# Side Chains Against TsaE: Reading a Nanobody Interface

How does a small protein hold a surface that is greasy in one place and charged in the next? The site studied here poses that problem. Leucine, methionine, valine and alanine offer nonpolar contact, but arginine, lysine, aspartate and glutamate sit among them, and nearby glycines expose backbone that can hydrogen-bond. A binder has to match each patch without spoiling its neighbor.

The target is TsaE from Planctomycetota, an ATPase that helps make a universal tRNA modification. The binder is a nanobody, a single antibody domain that makes contact mainly through three loops, CDR1 to CDR3. Structures and outcomes alike are computed, not measured: each verdict on binding is a forecast read from a modeled interface.

Target sequence: MNILRENRDDLSSTTLHMQTRGVEETVMLGNRIGALLQPSDVIALIGQLGAGKTHLVKGIAEGVGIKDRSVVTSPSYILMNHYRGKLPIYHFDAYRLESPEEMYDIDCMEFFWGDGVSVIEWADKIMECLPDEHINITMETINNTTRDILISYSGERHKDFMKGLRVMLSA

Starting nanobody: EVKLVESGGGLVQPGGSLRLSCAASGSISSFILIGWYRQTPGKQRDLVADILSTGIIYYGDSVKGRFTISRDNTKNTVYLQMNSLKPEDTAVYYCYGLKRRGSQYWGQGTQVTVSS

Computed backbone of the complex, before any changes:
């Protein structure tokens, strides 16, 4: 895993740009992200079909301590999967949503501000529903094995998360 | 306040083995990550191996298959078993711990020298 470029604004937001090679590295990135997460954290996960979003979510689930990662699958038809544990994961897939109102219909704010971590695939479709302070992850396919990954946040909530993640990845 | 103290470094022939220990003065379970970094003169520190609070382990590419990290929470100690050592493994090895709020803890380092 390599950090390619880092953008940092000491007052508002910080961006981490990196690449992963292969599913194993994407899962490992997820493990490190998951270890840093806290209740009420929200991750907006954006990328084209096949970019590795669900593999990243498997890694995140392991990283928060969910023991059976094999249950992690894309919740395309049912909107949300719930992975139980001390720090549960509410895994949304907004791919098939026609409007943000479908998120409100399931009282999405209960999950975003609740006891677990919310991970939303295809979150660009519902950006207006997300808390102001959330983590953004963009994934792009470079080639068969390589993914380009951009991780960013704004505000103050995720400063410690990003500091910890940089240390885990660059050291 | 937790302190990290390394031991087990030394001089060894190529192909040999060493076991490093990192003793913490407090609970290592308070770290979200604890592990080993190494540094050669004039270079940045490289991640050798670490272990997350969940038990998940990562190895750097150059040591994978030769080194094994483990921990004993009851002894508040992290170990690095180094097998099949090569001259390029020569470095100062640092124990490292990270807490959730971003606090970093470094040991003083222990020298490992692999030379014929």
């Amino acid at each position: 895993m390599n950090i390619l470029r880092e953008n940092r604004d000491d007052l508002s937001s910080t961006t981490l740009h990196m690449q992963t090679r292969g599913v194993e590295e994407t899962v490992m990135l997820g493990n490190r992200i998951g270890a840093l997460l806290q209740p009420s954290d929200v991750i907006a996960l954006i990328g084209q079909l096949g970019a590795g979003k669900t593999h990243l979510v498997k890694g995140i689930a392991e990283g928060v301590g969910i023991k059976d990662r094999s249950v992690v699958t894309s919740p395309s038809y049912i909107l949300m999967n719930h992975y139980r544990g001390k720090l549960p994961i509410y895994h949304f897939d907004a791919y098939r949503l026609e409007s943000p109102e479908e998120m409100y219909d399931i009282d999405c704010m209960e999950f975003f501000w609740g006891d677990g971590v919310s991970v939303i695939e295809w979150a660009d479709k519902i950006m207006e529903c997300l808390p102001d302070e959330h983590i953004n992850i963009t994934m792009e396919t470079i080639n068969n094995t390589t993914r380009d990954i951009l991780i960013s946040y704004s505000g103050e909530r995720h400063k410690d998360f990003m500091k910890g993640l940089r240390v885990m990845l660059s050291a | 306040e937790v302190k990290l103290v390394e031991s087990g470094g030394g001089l060894v022939q190529p192909g040999g083995s060493l076991r490093l220990s990192c003793a913490a003065s407090g609970s290592i379970s308070s770290f979200i990550l604890i592990g080993w970094y190494r540094q050669t003169p004039g270079k940045q520190r490289d991640l050798v191996a670490d272990i997350l609070s969940t038990g998940i382990i990562y190895y750097g590419d150059s040591v994978k298959g030769r080194f094994t990290i483990s921990r004993d929470n009851t002894k508040n100690t992290v170990y690095l078993q180094m097998n099949s050592l090569k001259p390029e493994d020569t470095a100062v090895y640092y124990c490292y711990g990270l807490k959730r709020r971003g606090s970093q803890y470094w040991g003083q380092g222990t020298q490992v020298t692999v030379s014929s």

Residues are counted straight along each chain, not by an antibody numbering scheme. Each candidate alters the parent, the best design so far, which at first is the starting nanobody.

## 1. Arg100Pro

Arg100 sits in the nanobody's CDR3. What happens when a long, charged side chain becomes a compact, rigid one?

The predicted change is neutral, so the parent stays. In the parent, the Arg100 side chain hydrogen-bonds to the backbone of target Ala35, Leu36 and Leu37 and lies against Gln38. Pro100 keeps no lasting target contact. The contacts don't explain the tie, though those hydrogen bonds may be worth less than they appear.

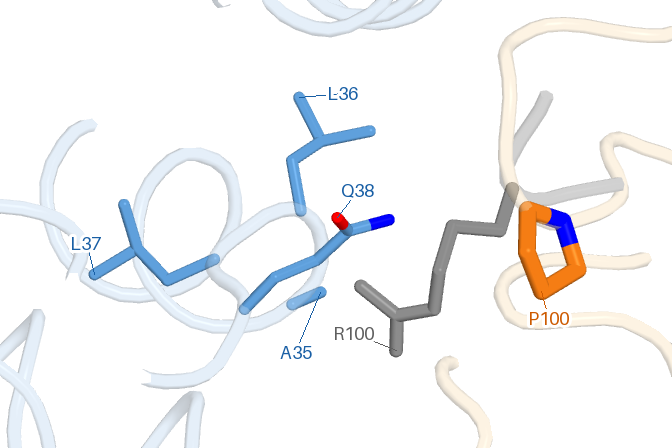
Arg100Pro with target Ala35, Leu36, Leu37 and Gln38; the old side chain is gray, the new one orange and the target's residues blue. Only one of the repeated predictions is pictured each time, with dashes for its possible hydrogen bonds; the text counts only contacts that most of the models share.

## 2. Arg100Phe

At the same CDR3 position, can a flat aromatic ring stand in for arginine?

This candidate ranks worse in the prediction, and Arg100 is retained. The arginine's hydrogen bonds to the target backbone at Ala35, Leu36 and Leu37 are not available to a phenylalanine side chain, and the model can't place the ring reliably. Since proline gives up the same bonds without penalty, the ring's bulk is the likelier problem.

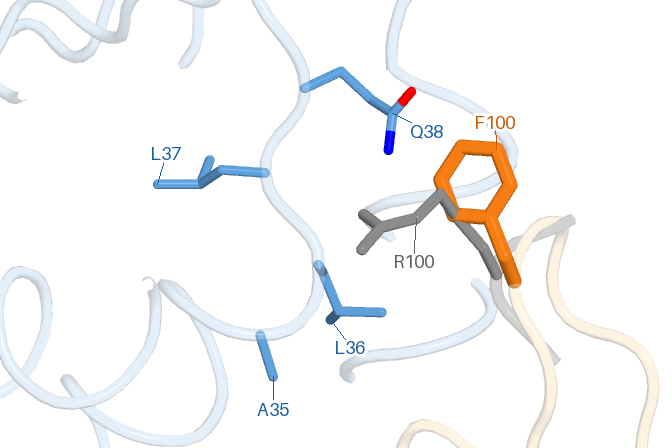
Arg100Phe with target Ala35, Leu36, Leu37 and Gln38.

## 3. Ile56Thr

Ile56 is in CDR2. Threonine is also branched, but it swaps a carbon for a hydroxyl. Does the interface notice?

It does: predicted affinity falls sharply, and the mutation is dropped. Ile56 nestles against target Asn31 and Glu62, while Thr56 has no dependable modeled position. With the branching retained, the likely cost is lost nonpolar surface.

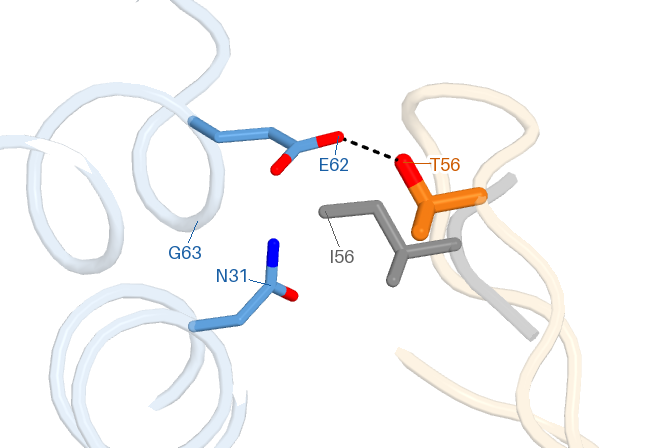
Ile56Thr with target Asn31, Glu62 and Gly63.

## 4. Tyr58Ser

Tyr58, also in CDR2, carries a large aromatic ring. What if only a small hydroxyl group is left?

The mutation is predicted to be harmful, and the parent is unchanged. The tyrosine rests on target Met28. Serine has no settled pose in the model, and it is probably too small and too polar to replace the ring's cover over methionine.

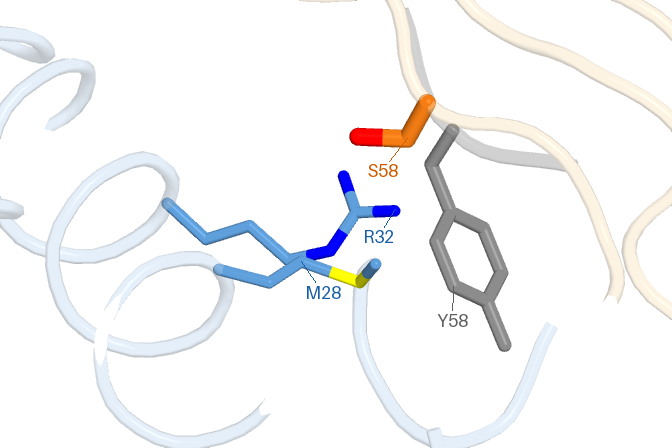
Tyr58Ser with target Met28 and Arg32.

## 5. Leu52Met

Leu52 lies in the middle of CDR2. Methionine is similarly nonpolar but longer and more flexible. Is that a safe exchange?

Not by this forecast: the candidate ranks far worse and is set aside. Leu52 packs against target Asn31, and the model offers no trustworthy placement for Met52. Because greasiness is preserved, shape or flexibility is the more plausible cause.

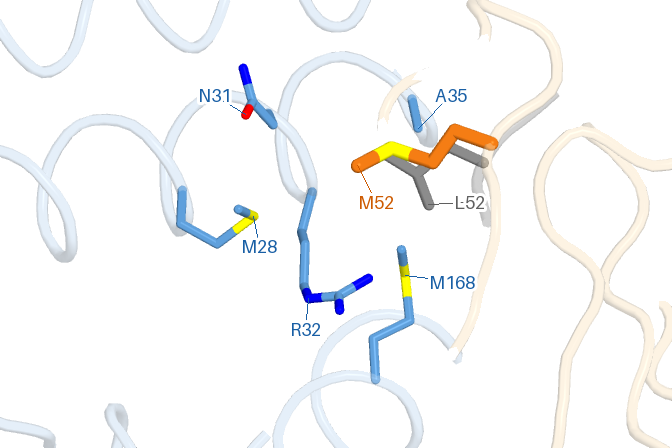
Leu52Met with target Met28, Asn31, Arg32, Ala35 and Met168.

## 6. Ile32Phe

Ile32 belongs to CDR1. Would a larger, aromatic side chain serve better there?

The predicted effect is negative, so isoleucine remains. Ile32 touches target Leu36 and Met168, both nonpolar partners that a phenylalanine might be expected to suit. Yet the modeled ring has no clear resting place, which hints that the space is too tight for it.

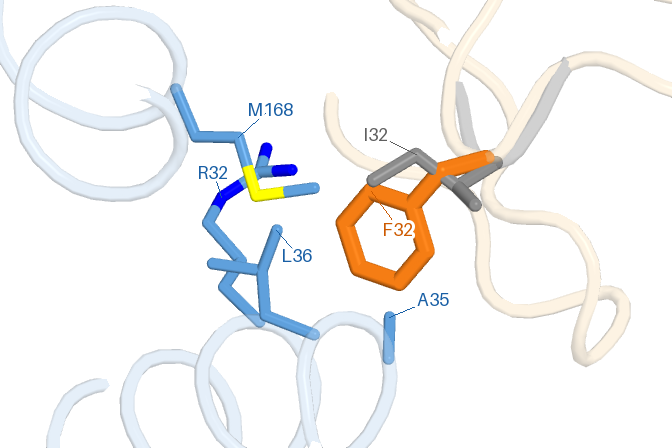
Ile32Phe, with the variant laid onto the earlier design's pose, beside target Arg32, Ala35, Leu36 and Met168.

## 7. Asp50Arg

Asp50 stands at the start of CDR2 with a negative charge. What follows from reversing that charge?

Predicted affinity drops by a wide margin, and the parent holds. Asp50 forms a salt bridge with target Arg32. An arginine in its place sets positive against positive, and repulsion is a reasonable explanation, although the pose of Arg50 itself is uncertain.

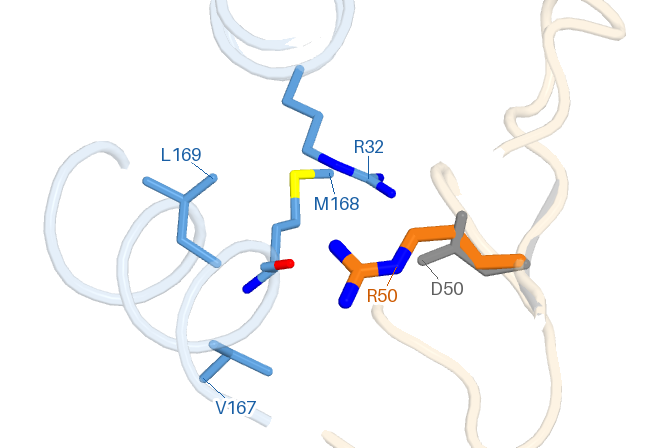
Asp50Arg, with the variant laid onto the earlier design's pose, beside target Arg32, Val167, Met168 and Leu169.

## 8. Leu52Phe

Back at CDR2 position 52, does a bulkier nonpolar group improve on leucine?

It is predicted to be strongly harmful, and Leu52 stays. The leucine's contact with target Asn31 gives way to a ring that the model can't position with confidence. As with methionine, a nonpolar character isn't enough here; the ring is probably too big.

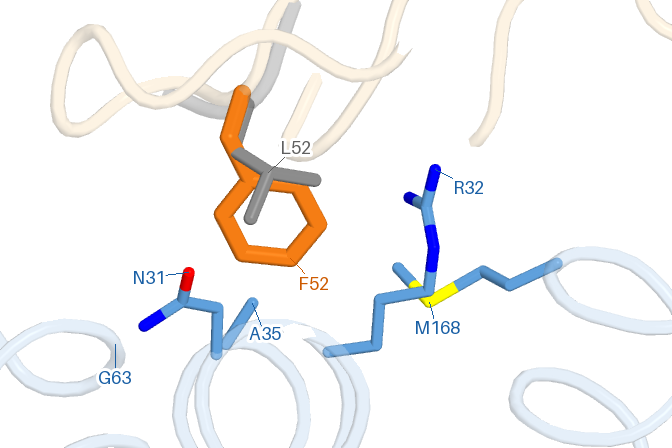
Leu52Phe, with the variant laid onto the earlier design's pose, beside target Asn31, Arg32, Ala35, Gly63 and Met168.

## 9. Asp50Glu

Glutamate has aspartate's charge on a slightly longer side chain. Is charge all that CDR2 position 50 needs?

Apparently not, since this candidate ranks far worse in the prediction and is not kept. The parent's Asp50 pairs with target Arg32, but the model finds no firm pose for Glu50. The charge is unchanged, so the extra length is the natural suspect.

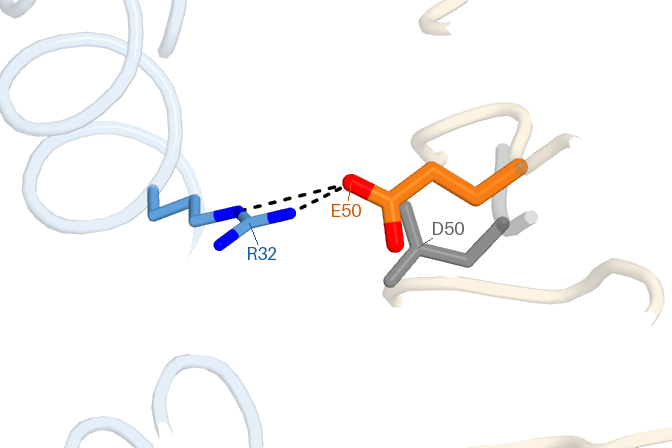
Asp50Glu with target Arg32.

## 10. Asp50Phe

What if position 50 gives up charge altogether and turns aromatic?

The forecast is a large loss, and the parent keeps Asp50. Its salt bridge with target Arg32 can't be made by phenylalanine, whose own placement is unresolved. An uncharged, bulky ring is likely a poor partner for arginine at this spot.

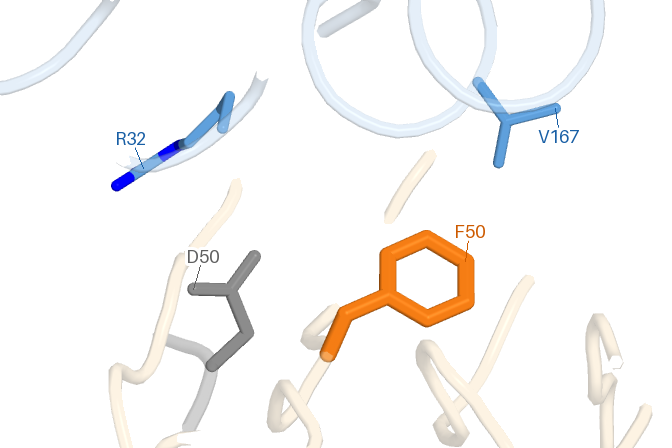
Asp50Phe with target Arg32 and Val167.

## 11. Thr54Pro

Thr54 is near the tip of CDR2. Does a rigid proline help it meet the target?

The mutation is predicted to be harmless, but it brings no gain, so threonine stays. Thr54 only grazes target Glu62, Gly63, Val64 and Gly65, whereas Pro54 settles on Gly63. Elsewhere in the binder, Leu52 picks up packing on target Arg32, and Tyr96 loses its packing on target Val167. These shifts may simply cancel.

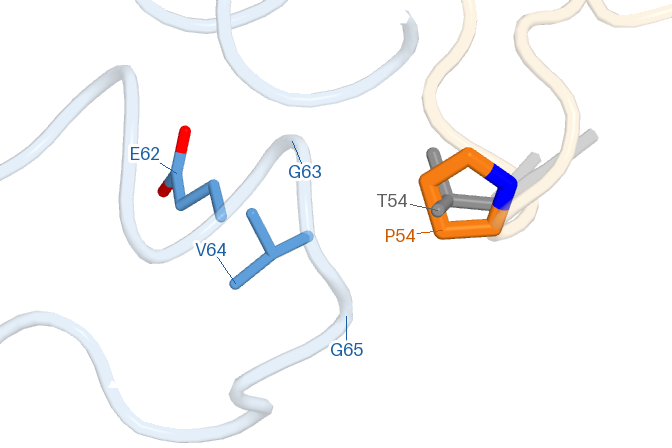
Thr54Pro with target Glu62, Gly63, Val64 and Gly65.

## 12. Ile56Asn

CDR2 position 56 lies close to a target asparagine and glutamate. Would a polar asparagine be a better neighbor than isoleucine?

No: the candidate ranks far worse by prediction, leaving the parent as it was. Ile56 packs on target Asn31 and Glu62, and Asn56 can't be placed reliably. Along with the threonine result, this suggests that the position depends on nonpolar packing even beside polar residues.

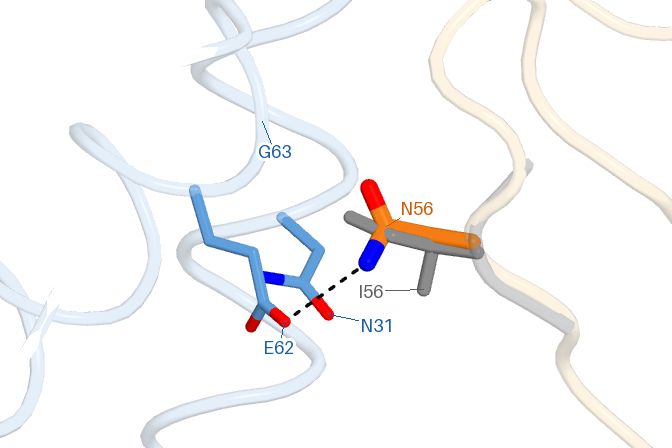
Ile56Asn with target Asn31, Glu62 and Gly63.

## 13. Leu52Gln

Leu52 contacts a polar target residue. Can glutamine, with its amide, make more of that?

Predicted affinity falls steeply, and the mutation is rejected. The leucine's packing on target Asn31 is not replaced by any contact the model can vouch for. Glutamine is both longer and more polar than leucine, and either trait could be to blame.

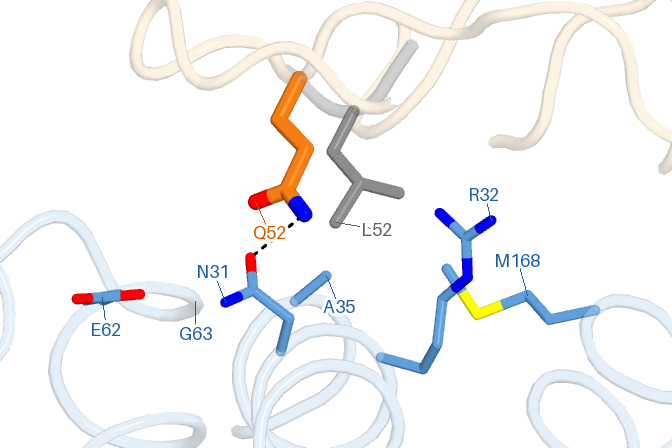
Leu52Gln with target Asn31, Arg32, Ala35, Glu62, Gly63 and Met168.

## 14. Leu52Ile

Isoleucine has the same atoms as leucine, with the branch moved closer to the backbone. Can so small a change matter at CDR2 position 52?

Here predicted affinity rises, and Leu52Ile joins the parent. Ile52 keeps the packing on target Asn31 and adds Ala35. Nearby, the side chain of binder Thr54 now hydrogen-bonds to the backbone of target Gly63 and packs on Val64 and Gly65. A compact, branched, nonpolar shape seems to fit where longer or bulkier ones don't.

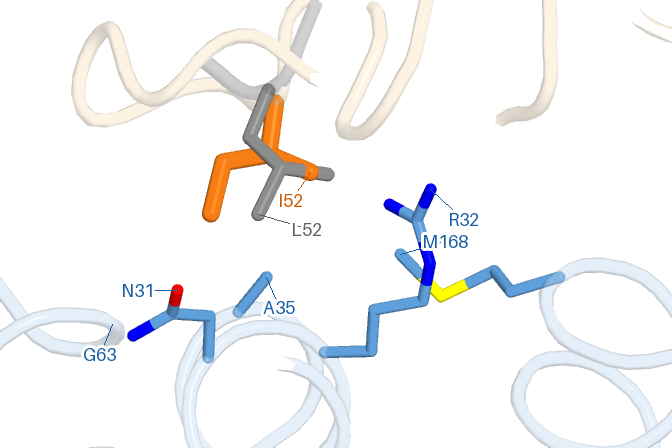
Leu52Ile with target Asn31, Arg32, Ala35, Gly63 and Met168.

## 15. Gly102Ala

Gly102, in CDR3, has no side chain. With Ile52 now in the parent, what does a single methyl group do?

The predicted effect is positive, and Gly102Ala is carried forward with Leu52Ile. Gly102 merely brushes target Lys163, but Ala102 packs against it. Binder Ile32 also gains contact with target Ala35. The methyl probably fills a small gap beside the lysine.

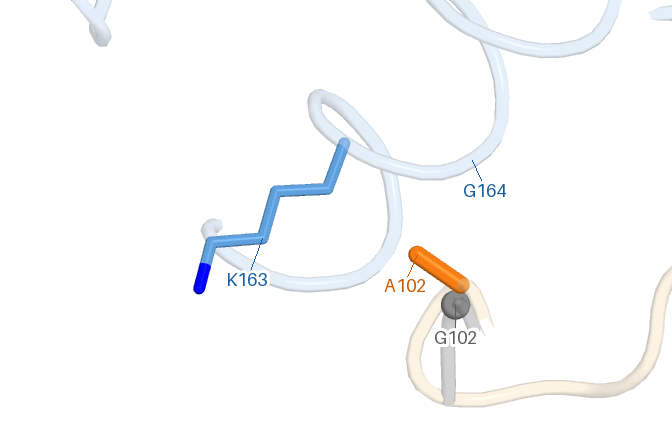
Gly102Ala with target Lys163 and Gly164.

## 16. Asp50Gln

In the improved parent, can a neutral, polar glutamine take over from Asp50 in CDR2?

It is predicted to be severely harmful, so the aspartate remains. Glutamine can't form the salt bridge that Asp50 makes with target Arg32, and its modeled pose is unreliable. It is both uncharged and longer, two likely handicaps here.

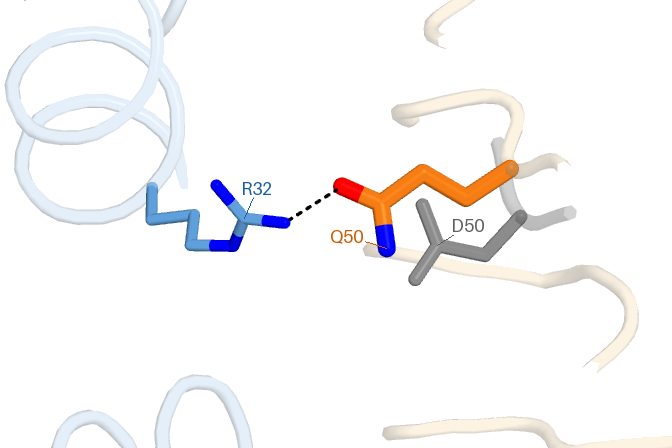
Asp50Gln with target Arg32.

## 17. Ala102Phe

If a methyl group can sit at CDR3 position 102, can a whole aromatic ring?

This candidate ranks far worse in the prediction, and Ala102 is kept. The alanine packs on target Lys163; the phenylalanine finds no convincing position at all. The simplest inference is one of size: the room beside Ala102 is small.

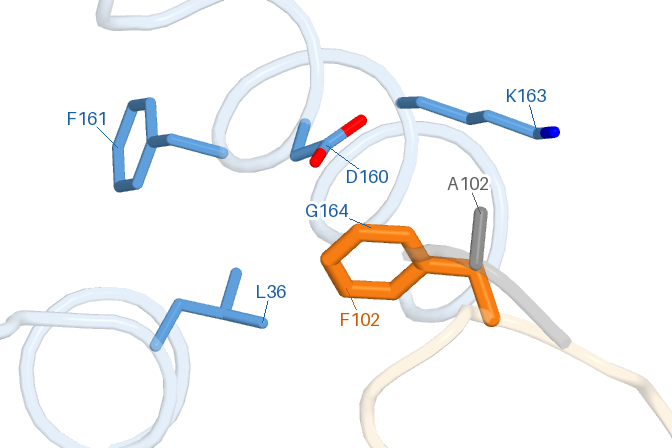
Ala102Phe with target Leu36, Asp160, Phe161, Lys163 and Gly164.

## 18. Thr54Ser

Serine keeps threonine's hydroxyl but sheds its methyl. Is CDR2 position 54 better or worse without it?

Better, according to the prediction, and Thr54Ser enters the parent. The Thr54 side chain hydrogen-bonds to the backbone of target Gly63 and packs on Val64 and Gly65. Ser54 bonds to the backbone of both Glu62 and Gly63 and packs on Gly63. The design also loses a salt bridge between binder Lys64 and target Glu24. The smaller side chain may approach the target backbone more easily, at a price the forecast judges worth paying.

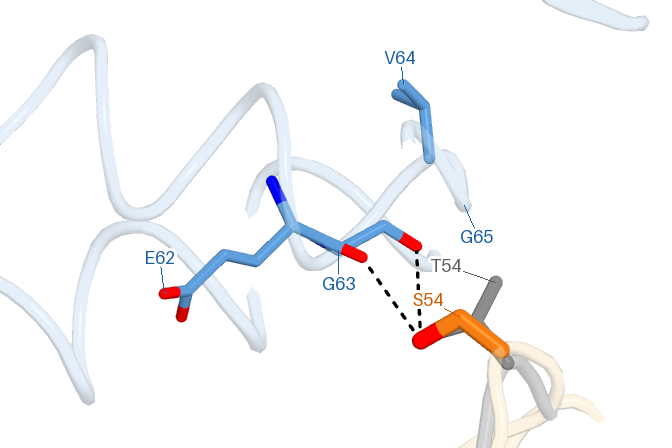
Thr54Ser with target Glu62, Gly63, Val64 and Gly65.

## The best design

The overall best by prediction is the last parent, which carries Leu52Ile + Thr54Ser + Gly102Ala and ranks far better than the starting nanobody.

Final nanobody: EVKLVESGGGLVQPGGSLRLSCAASGSISSFILIGWYRQTPGKQRDLVADIISSGIIYYGDSVKGRFTISRDNTKNTVYLQMNSLKPEDTAVYYCYGLKRRASQYWGQGTQVTVSS

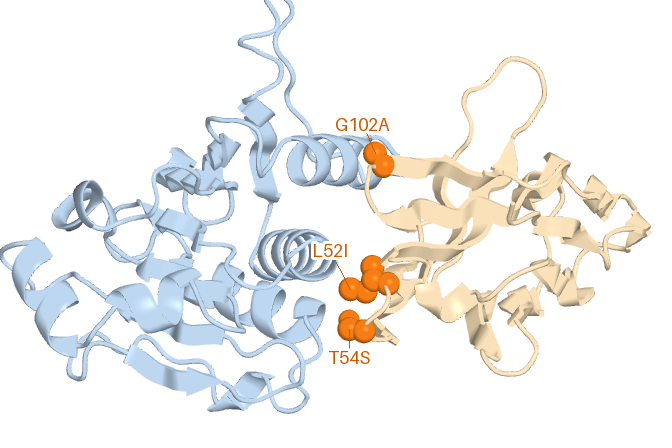
The whole final complex, with the target in pale blue, the binder in pale orange and the side chains that differ from the start as orange spheres.

## What this target wants from a binder

The predictions favor a binder whose CDR2 does much of the work. Position 50 should be aspartate, facing target Arg32: losing the charge, reversing it or merely lengthening the side chain is each forecast to cost a great deal. Position 52 wants isoleucine against target Asn31 and Ala35, and longer, bulkier or more polar replacements for the original leucine fare badly. Position 56 should stay nonpolar, and position 58 appears to need its tyrosine over target Met28, though only serine is tried there. At position 54, a small hydroxyl side chain that reaches the target backbone at Glu62 and Gly63 is preferred.

In CDR3, position 102 calls for something tiny beside target Lys163: alanine is favored over glycine, and phenylalanine is to be avoided. Position 100 is less clear. Arginine bonds to the target backbone there, yet proline ranks about equally, so only the warning against phenylalanine is firm. In CDR1, isoleucine at position 32 is preferred to phenylalanine.

Leu33 and Leu98 of the binder also cover nonpolar target surface, including Met168, but no candidate tests them. The broad lesson is to match charge and size together, keep nonpolar contacts compact, and distrust large aromatic replacements at this site. Whether the final design truly binds remains a question for experiment.